# A nanobody against a DUF370 protein

The target is a DUF370 domain-containing protein from the bacterial candidate phyla: MKTLHIGQGVFFGEHEVIGIFSSISLNSDFLEKMKEERKIRNESEKQKSLALIDKKGKVLLYFSRINAGSLIKRITE

The starting binder is a nanobody (VHH): QVQLQESGGGLVQSGGSLRLSCAASRNNPSILFLGWYRQAPGNQRELVASINPGSGATYVDSVKGRFTISRDIAENTVYLQMNSLNPEDTAVYYCKGLVDYRGELRFYWGKGTQVTVSS

Co-folded model of the target and the binder:
Amino acid sequence: MKTLHIGQGVFFGEHEVIGIFSSISLNSDFLEKMKEERKIRNESEKQKSLALIDKKGKVLLYFSRINAGSLIKRITE
Amino acid sequence: QVQLQESGGGLVQSGGSLRLSCAASRNNPSILFLGWYRQAPGNQRELVASINPGSGATYVDSVKGRFTISRDIAENTVYLQMNSLNPEDTAVYYCKGLVDYRGELRFYWGKGTQVTVSS
Repeated sequence: MKTLHIGQGVFFGEHEVIGIFSSISLNSDFLEKMKEERKIRNESEKQKSLALIDKKGKVLLYFSRINAGSLIKRITE
Repeated sequence: QVQLQESGGGLVQSGGSLRLSCAASRNNPSILFLGWYRQAPGNQRELVASINPGSGATYVDSVKGRFTISRDIAENTVYLQMNSLNPEDTAVYYCKGLVDYRGELRFYWGKGTQVTVSS
């Protein structure tokens, strides 16, 4: 079973990754809701991408210093 | 209750095109994120393409340049345009969406639509 290393020692199974996007594409209302529900991980100003994760039904948004293109290649390899 | 429904599958000759749709019920909130997946016989379900709330799209390498994901926000529908199909694209295609259900974000799967590409 393949795992995706999204940086800083964080791994997910490839089936847990719903989508990978550049960090600047999400609107503030969505991000605020995710913050209020404590579903954001690894948020910082230096992050380049984010992954939408389905962890056994739980919705998580993980930020990564790895750009989206590189993360996509890791899933497809 | 939120339900996602795929449509547009079918039988097509190699080199042909199909357009898949994934729609949510009209009485429910917008689809925020959506991924298209496919599962061929004997394989695990694999991600094909994703779209975010700002309509930014991501594709896996095997479909890049041939498939296009898009959305119609007013119709609460997401599309997958599939061009230059080949037999290796034969699979059941599923949509999986992140939808706001009664103020809570939840994932929903569609039931799947069969795509068969004949040689």

Residues are numbered sequentially along each chain, without an antibody numbering scheme. All structures and binding outcomes here are predicted, and none has been measured.

The site centres on hydrophobic residues of the target's strands (Ile18, Phe21, Leu52 and Val59), together with its loop residue Leu26 and helical Phe30. The nanobody covers this surface with CDR1, CDR2 and CDR3, and forms salt bridges with target Asp54 and Lys73. Each design is built on, and compared with, the best so far, called the working design.

## 1. K96I/F107D

The CDR3 pair K96I/F107D is predicted to weaken binding greatly. Binder Lys96 starts out against target Ile18 and in a salt bridge with target Asp54, while binder Phe107 lies on target Ile18, Leu52, Ile53, Asp54 and Val59. The variant has no reliable pose. Losing the salt bridge and putting an acid on a hydrophobic surface could both contribute.

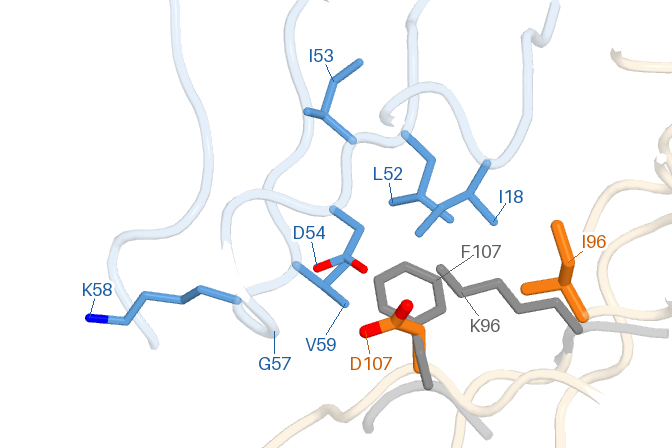
K96I/F107D near target Ile18, Leu52, Asp54 and Val59, with old side chains gray, new ones orange and target residues blue. Here and below, any dashes link polar atoms that lie close in one sampled model; the description keeps to bonds found in a majority of the models.

## 2. F107R

On its own, F107R is expected to hurt badly. Arginine could in principle pair with target Asp54, yet no convincing complex emerges. The likely cost is the loss of the phenyl ring that covers target Ile18, Leu52 and Val59.

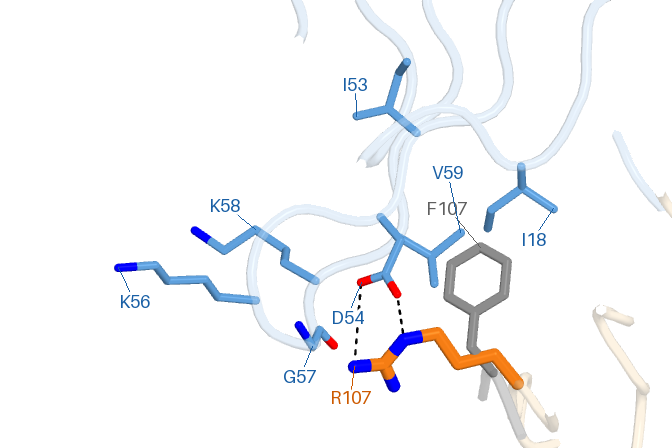
F107R beside target Ile18, Ile53, Asp54 and Val59.

## 3. G56A

G56A, in CDR2, is predicted to strengthen binding. The glycine only grazes target Phe21, and alanine brushes both Phe21 and Ser25. Elsewhere, the backbone of binder framework residue Leu47 gains a hydrogen bond to target Glu14. With so little added contact at position 56, the methyl group may act by steadying the loop. G56A joins the working design.

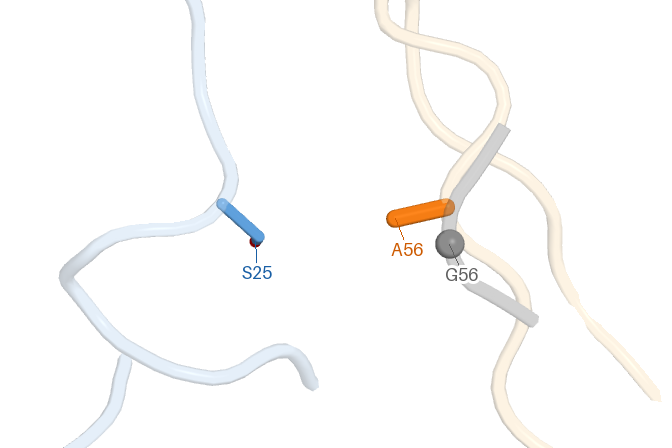
G56A beside target Ser25.

## 4. K96R

The conservative CDR3 substitution K96R is predicted to diminish binding. Arginine keeps the packing on target Ile18 and the salt bridge with target Asp54, and adds a hydrogen bond to the backbone of target His15. However, the bond between binder Leu47 and target Glu14 disappears. The bulkier side chain may shift the interface enough to outweigh its local gain.

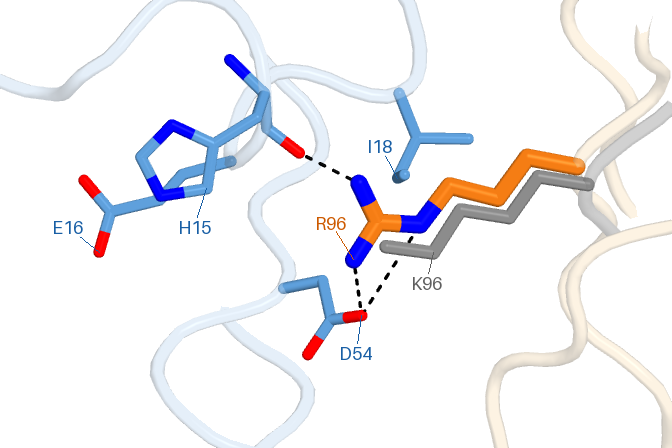
K96R among target His15, Glu16, Ile18 and Asp54.

## 5. S50Q

S50Q, in CDR2, is predicted to be strongly deleterious. In the working design, binder Ser50 rests against target Phe21 and hydrogen-bonds to the backbone of target Ile18. With glutamine, the nanobody cannot be placed confidently. A side chain this close to the target's backbone probably has little room to grow.

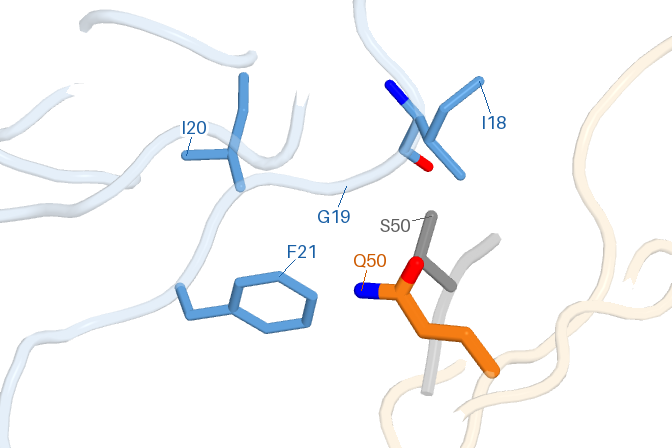
S50Q alongside target Ile18, Gly19, Ile20 and Phe21.

## 6. L32I/S50K

Combining L32I in CDR1 with S50K in CDR2 is predicted to weaken binding severely. Binder Leu32 ordinarily leans on target Phe30, and binder Ser50 meets target Ile18 and Phe21, but this variant has no dependable pose. Lysine may be too long for its site, although this pair cannot separate that effect from the altered branching at position 32.

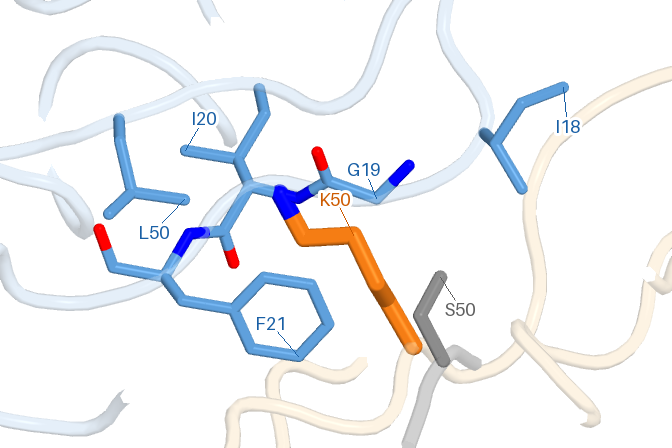
S50K near target Ile18, Phe21 and Leu50, with the variant laid onto the earlier design's pose.

## 7. S55G

S55G is predicted to be neutral. Neither serine nor glycine at this CDR2 position keeps up a contact with the target, which may be why the side chain is dispensable. The working design retains Ser55.

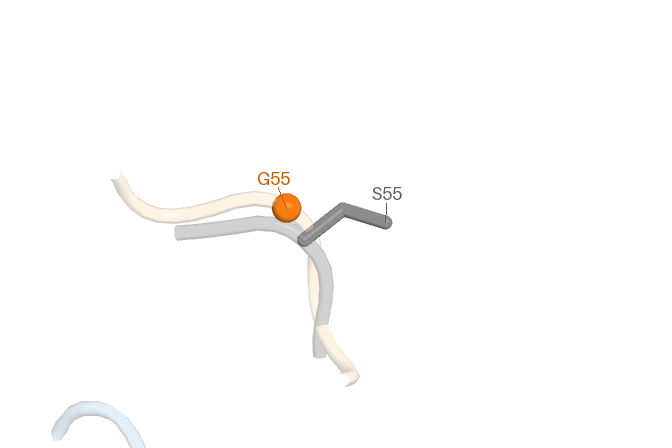
S55G, with no target residue close enough to draw.

## 8. A56L

A56L is expected to hurt considerably. Binder Ala56, in CDR2, only skims target Phe21 and Ser25, and leucine leaves the binding mode uncertain. Since glycine and alanine are both accommodated, size is the likely problem. A light contact need not mean there is space to fill.

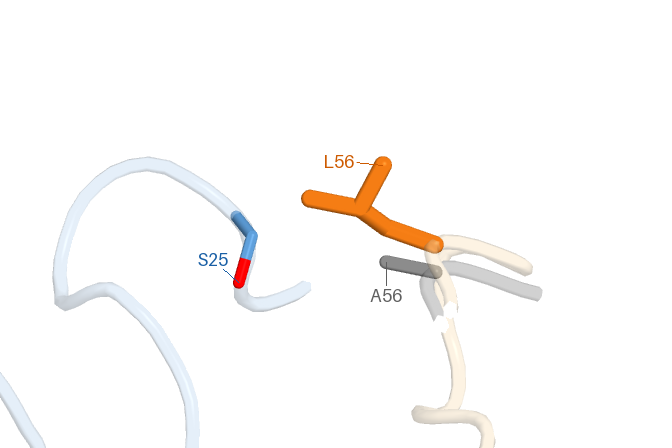
A56L next to target Ser25.

## 9. S50K

S50K alone is predicted to diminish binding sharply. The serine hydroxyl that reaches the backbone of target Ile18 is gone, and no trustworthy pose remains. Like glutamine, lysine probably crowds the strand carrying target Ile18 and Phe21. This substitution is enough to account for design 6, so the effect of L32I stays unknown.

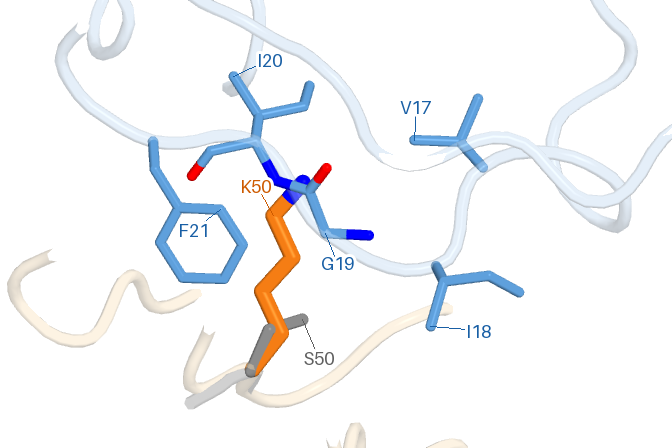
S50K by target Val17 through Phe21, with the variant overlaid on the earlier design's pose.

## 10. N28D/G54D

Together, N28D and G54D are predicted to boost binding. Binder position 28, in CDR1, has no lasting target contact before or after. Binder Gly54, in CDR2, has none either, but its aspartate replacement packs against target Asn27 and hydrogen-bonds to both its side chain and its backbone. A carboxylate suits these amide donors, so this is a plausible source of the gain, although neither substitution is tested alone. Both join G56A in the working design.

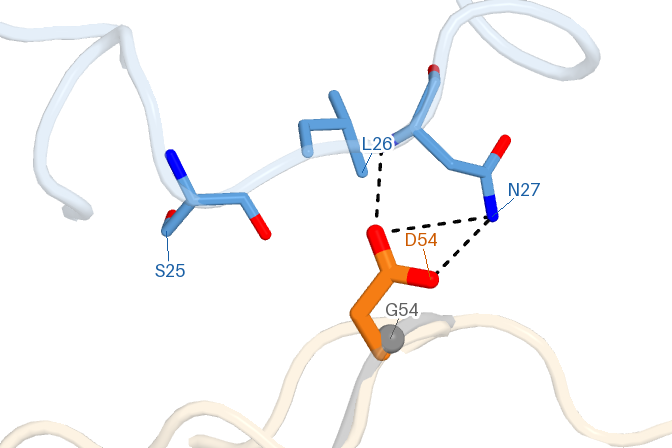
G54D beside target Ser25, Leu26 and Asn27.

## 11. F33L

In CDR1, F33L is predicted to be highly deleterious. Binder Phe33 nestles among target Phe21, Leu26, Phe30 and Leu52, whereas the leucine variant finds no reliable placement. Hydrophobicity alone seems insufficient here: this partly aromatic patch probably needs the ring's area and flat shape.

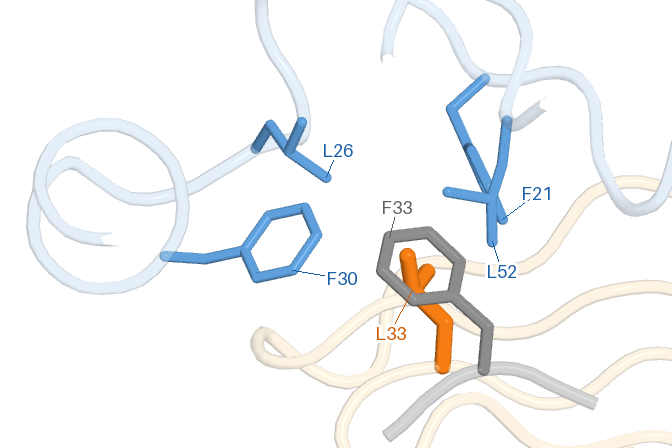
F33L among target Phe21, Leu26, Phe30 and Leu52.

## 12. F107W

F107W is predicted to weaken binding greatly. The CDR3 phenylalanine fits against target Ile18, Leu52, Val59 and their neighbours, but tryptophan yields no well-defined complex. Because the side chain is still aromatic, the inference is that the larger indole does not fit.

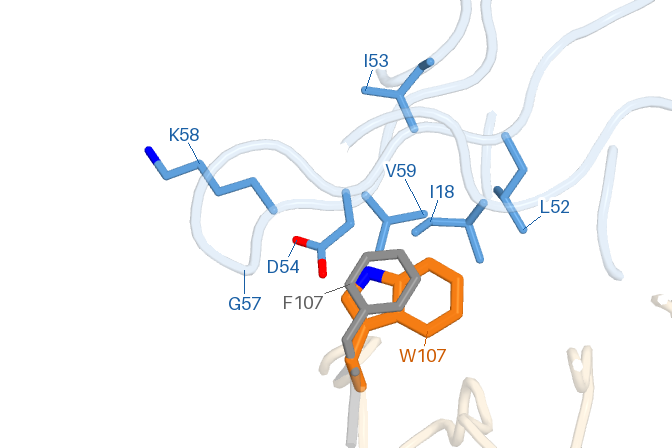
F107W near target Ile18, Leu52, Asp54 and Val59.

## 13. G35D/N52D

G35D/N52D is expected to hurt severely. Binder Gly35, in CDR1, just reaches target Ile18. Binder Asn52, in CDR2, lies against target Phe21 and Leu26 and hydrogen-bonds to the side chain and backbone of target Ser25. The variant's pose is unresolved. Either aspartate could bring a poorly solvated charge against hydrophobic residues.

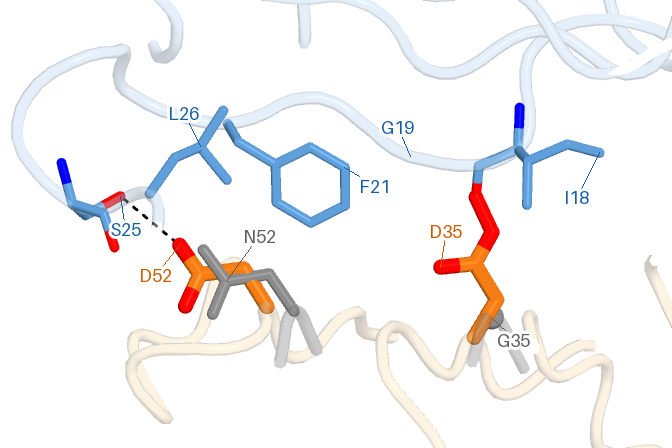
G35D/N52D with target Ile18, Phe21, Ser25 and Leu26.

## 14. S50G/K96F

Pairing S50G with K96F is predicted to diminish binding drastically. Glycine lacks the hydroxyl that binder Ser50 offers the backbone of target Ile18. Phenylalanine can make neither the salt bridge from binder Lys96 to target Asp54 nor the hydrogen bond that the lysine now gives the backbone of target His15. No credible pose results, and either substitution could be responsible.

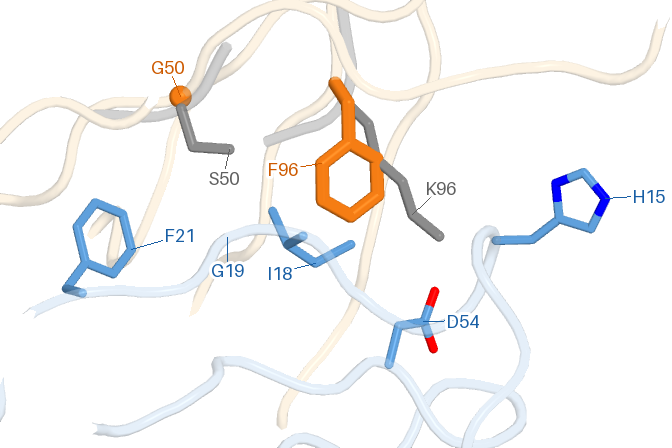
S50G/K96F near target His15, Ile18, Phe21 and Asp54, with the variant superposed on the earlier design's pose.

## 15. F33L/F107L

F33L/F107L is predicted to be very deleterious. It removes the CDR1 ring next to target Phe21 and Phe30 and the CDR3 ring next to target Ile18 and Val59, leaving the complex ill-defined. F33L alone already carries a large penalty, so this design says little about leucine at position 107.

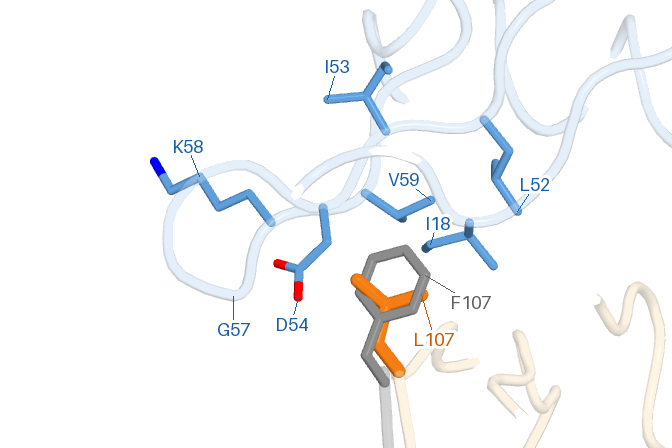
F107L beside target Ile18, Leu52, Asp54 and Val59.

## 16. L98F/F107L

The CDR3 exchange L98F/F107L is predicted to weaken binding markedly. Binder Leu98 touches target Phe30, Leu52 and Val59, sharing Leu52 and Val59 with binder Phe107. The swap preserves composition but gives no secure pose. This suggests that the location of the bulk matters, without showing which substitution costs more.

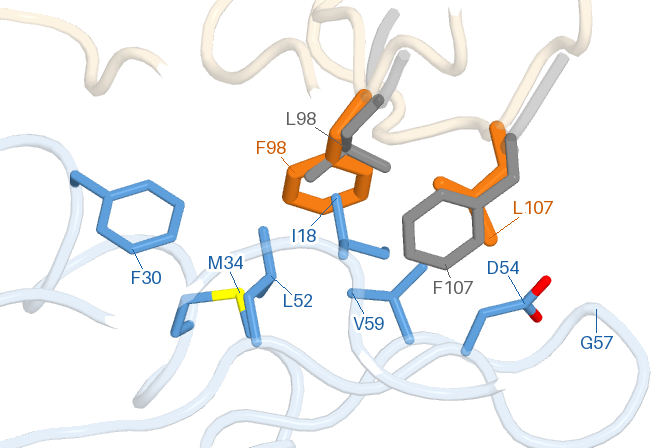
L98F/F107L among target Ile18, Phe30, Leu52 and Val59.

## 17. D54P/L98T

D54P in CDR2, with L98T in CDR3, is expected to hurt a great deal. Proline cannot reproduce the hydrogen bonds from binder Asp54 to target Asn27, and threonine offers less nonpolar surface than leucine to target Phe30, Leu52 and Val59. The nanobody is no longer docked with confidence, perhaps for both reasons.

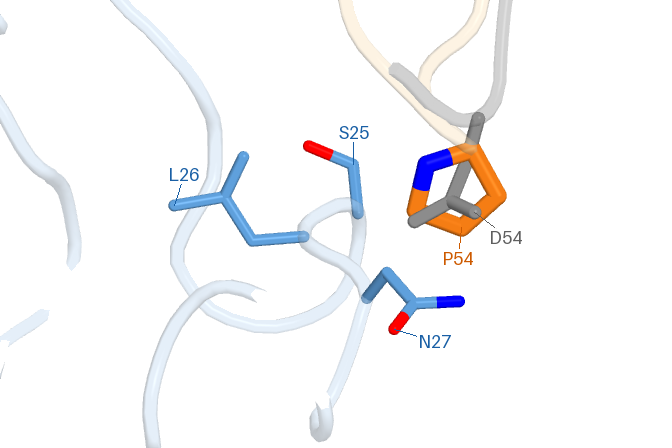
D54P alongside target Ser25, Leu26 and Asn27.

## 18. S30K/L34V

The CDR1 pair S30K/L34V is predicted to be beneficial. Binder position 30 makes no persistent target contact as serine or lysine. Binder Leu34 makes none either, but valine lightly touches target Ile18, and binder framework residue Val60 gains packing against target Ile72. A subtle reseating is possible, though these small changes do not clearly explain the gain or assign it to one substitution. Both are carried forward.

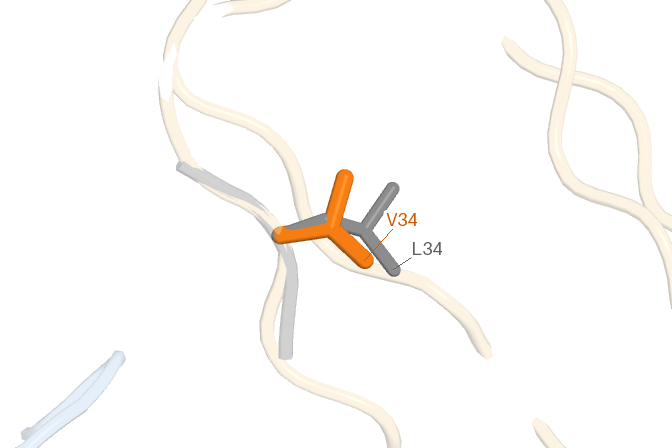
L34V, with no target residue near enough to draw.

## 19. G103N

G103N, in CDR3, is predicted to leave binding essentially unchanged. The backbone of binder Gly103 hydrogen-bonds to target Lys33, whereas asparagine makes only glancing contact with it. That bond apparently contributes little, or its loss is offset. The working design keeps Gly103.

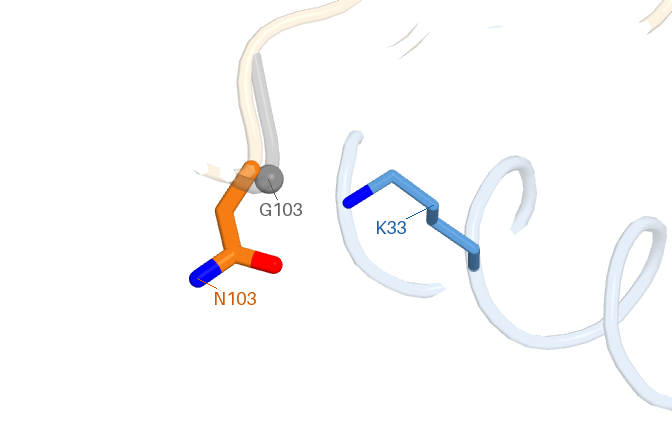
G103N next to target Lys33.

## The final design

The best design overall is N28D/S30K/L34V/G54D/G56A, which is predicted to bind far more strongly than the starting nanobody.

Its sequence is: QVQLQESGGGLVQSGGSLRLSCAASRNDPKILFVGWYRQAPGNQRELVASINPDSAATYVDSVKGRFTISRDIAENTVYLQMNSLNPEDTAVYYCKGLVDYRGELRFYWGKGTQVTVSS

Its interface is modelled with confidence and extends beyond the CDRs. In the binder's framework, Tyr37 hydrogen-bonds to the backbone of target Val17, Leu47 meets target Glu14 and Ile18, Val60 rests on target Ile72 and Thr76, and Asp61 pairs with target Lys73.

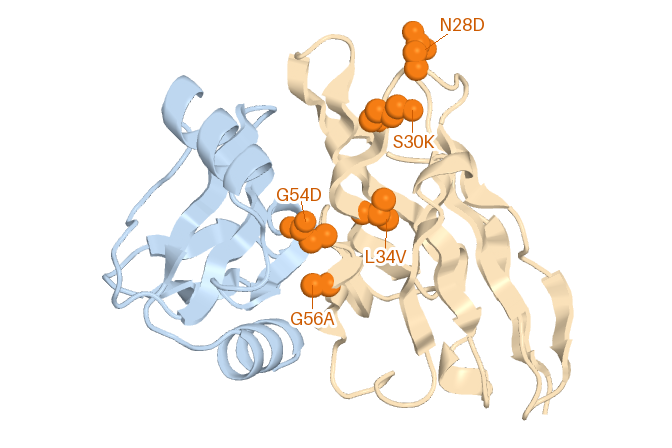
The whole final complex, with the target pale blue, the binder pale orange and side chains that differ from the start as orange spheres.

## What this target wants

The predictions favor a closely fitted hydrophobic centre: binder Phe33 against target Phe21, Leu26, Phe30 and Leu52, and binder Phe107 against target Ile18, Leu52 and Val59. Binder Leu98 links these patches and is reasonable to keep, although it is only ever changed alongside another residue.

Around that centre, they favor polar groups of the appropriate reach: serine at binder position 50 for the backbone of target Ile18, and lysine over arginine at 96 for target Asp54. Binder Asn52 and Asp54 engage the target loop from Ser25 to Asn27, and alanine is the preferred residue of those tried at binder position 56. The support for N28D/G54D and S30K/L34V applies to each as a pair.

The predictions disfavor long side chains at binder position 50, leucine at 33 or 56, arginine or tryptophan at 107, and aspartates at 35 and 52 together. They favor preserving the size and shape of the central side chains and seeking gains through modest changes around them.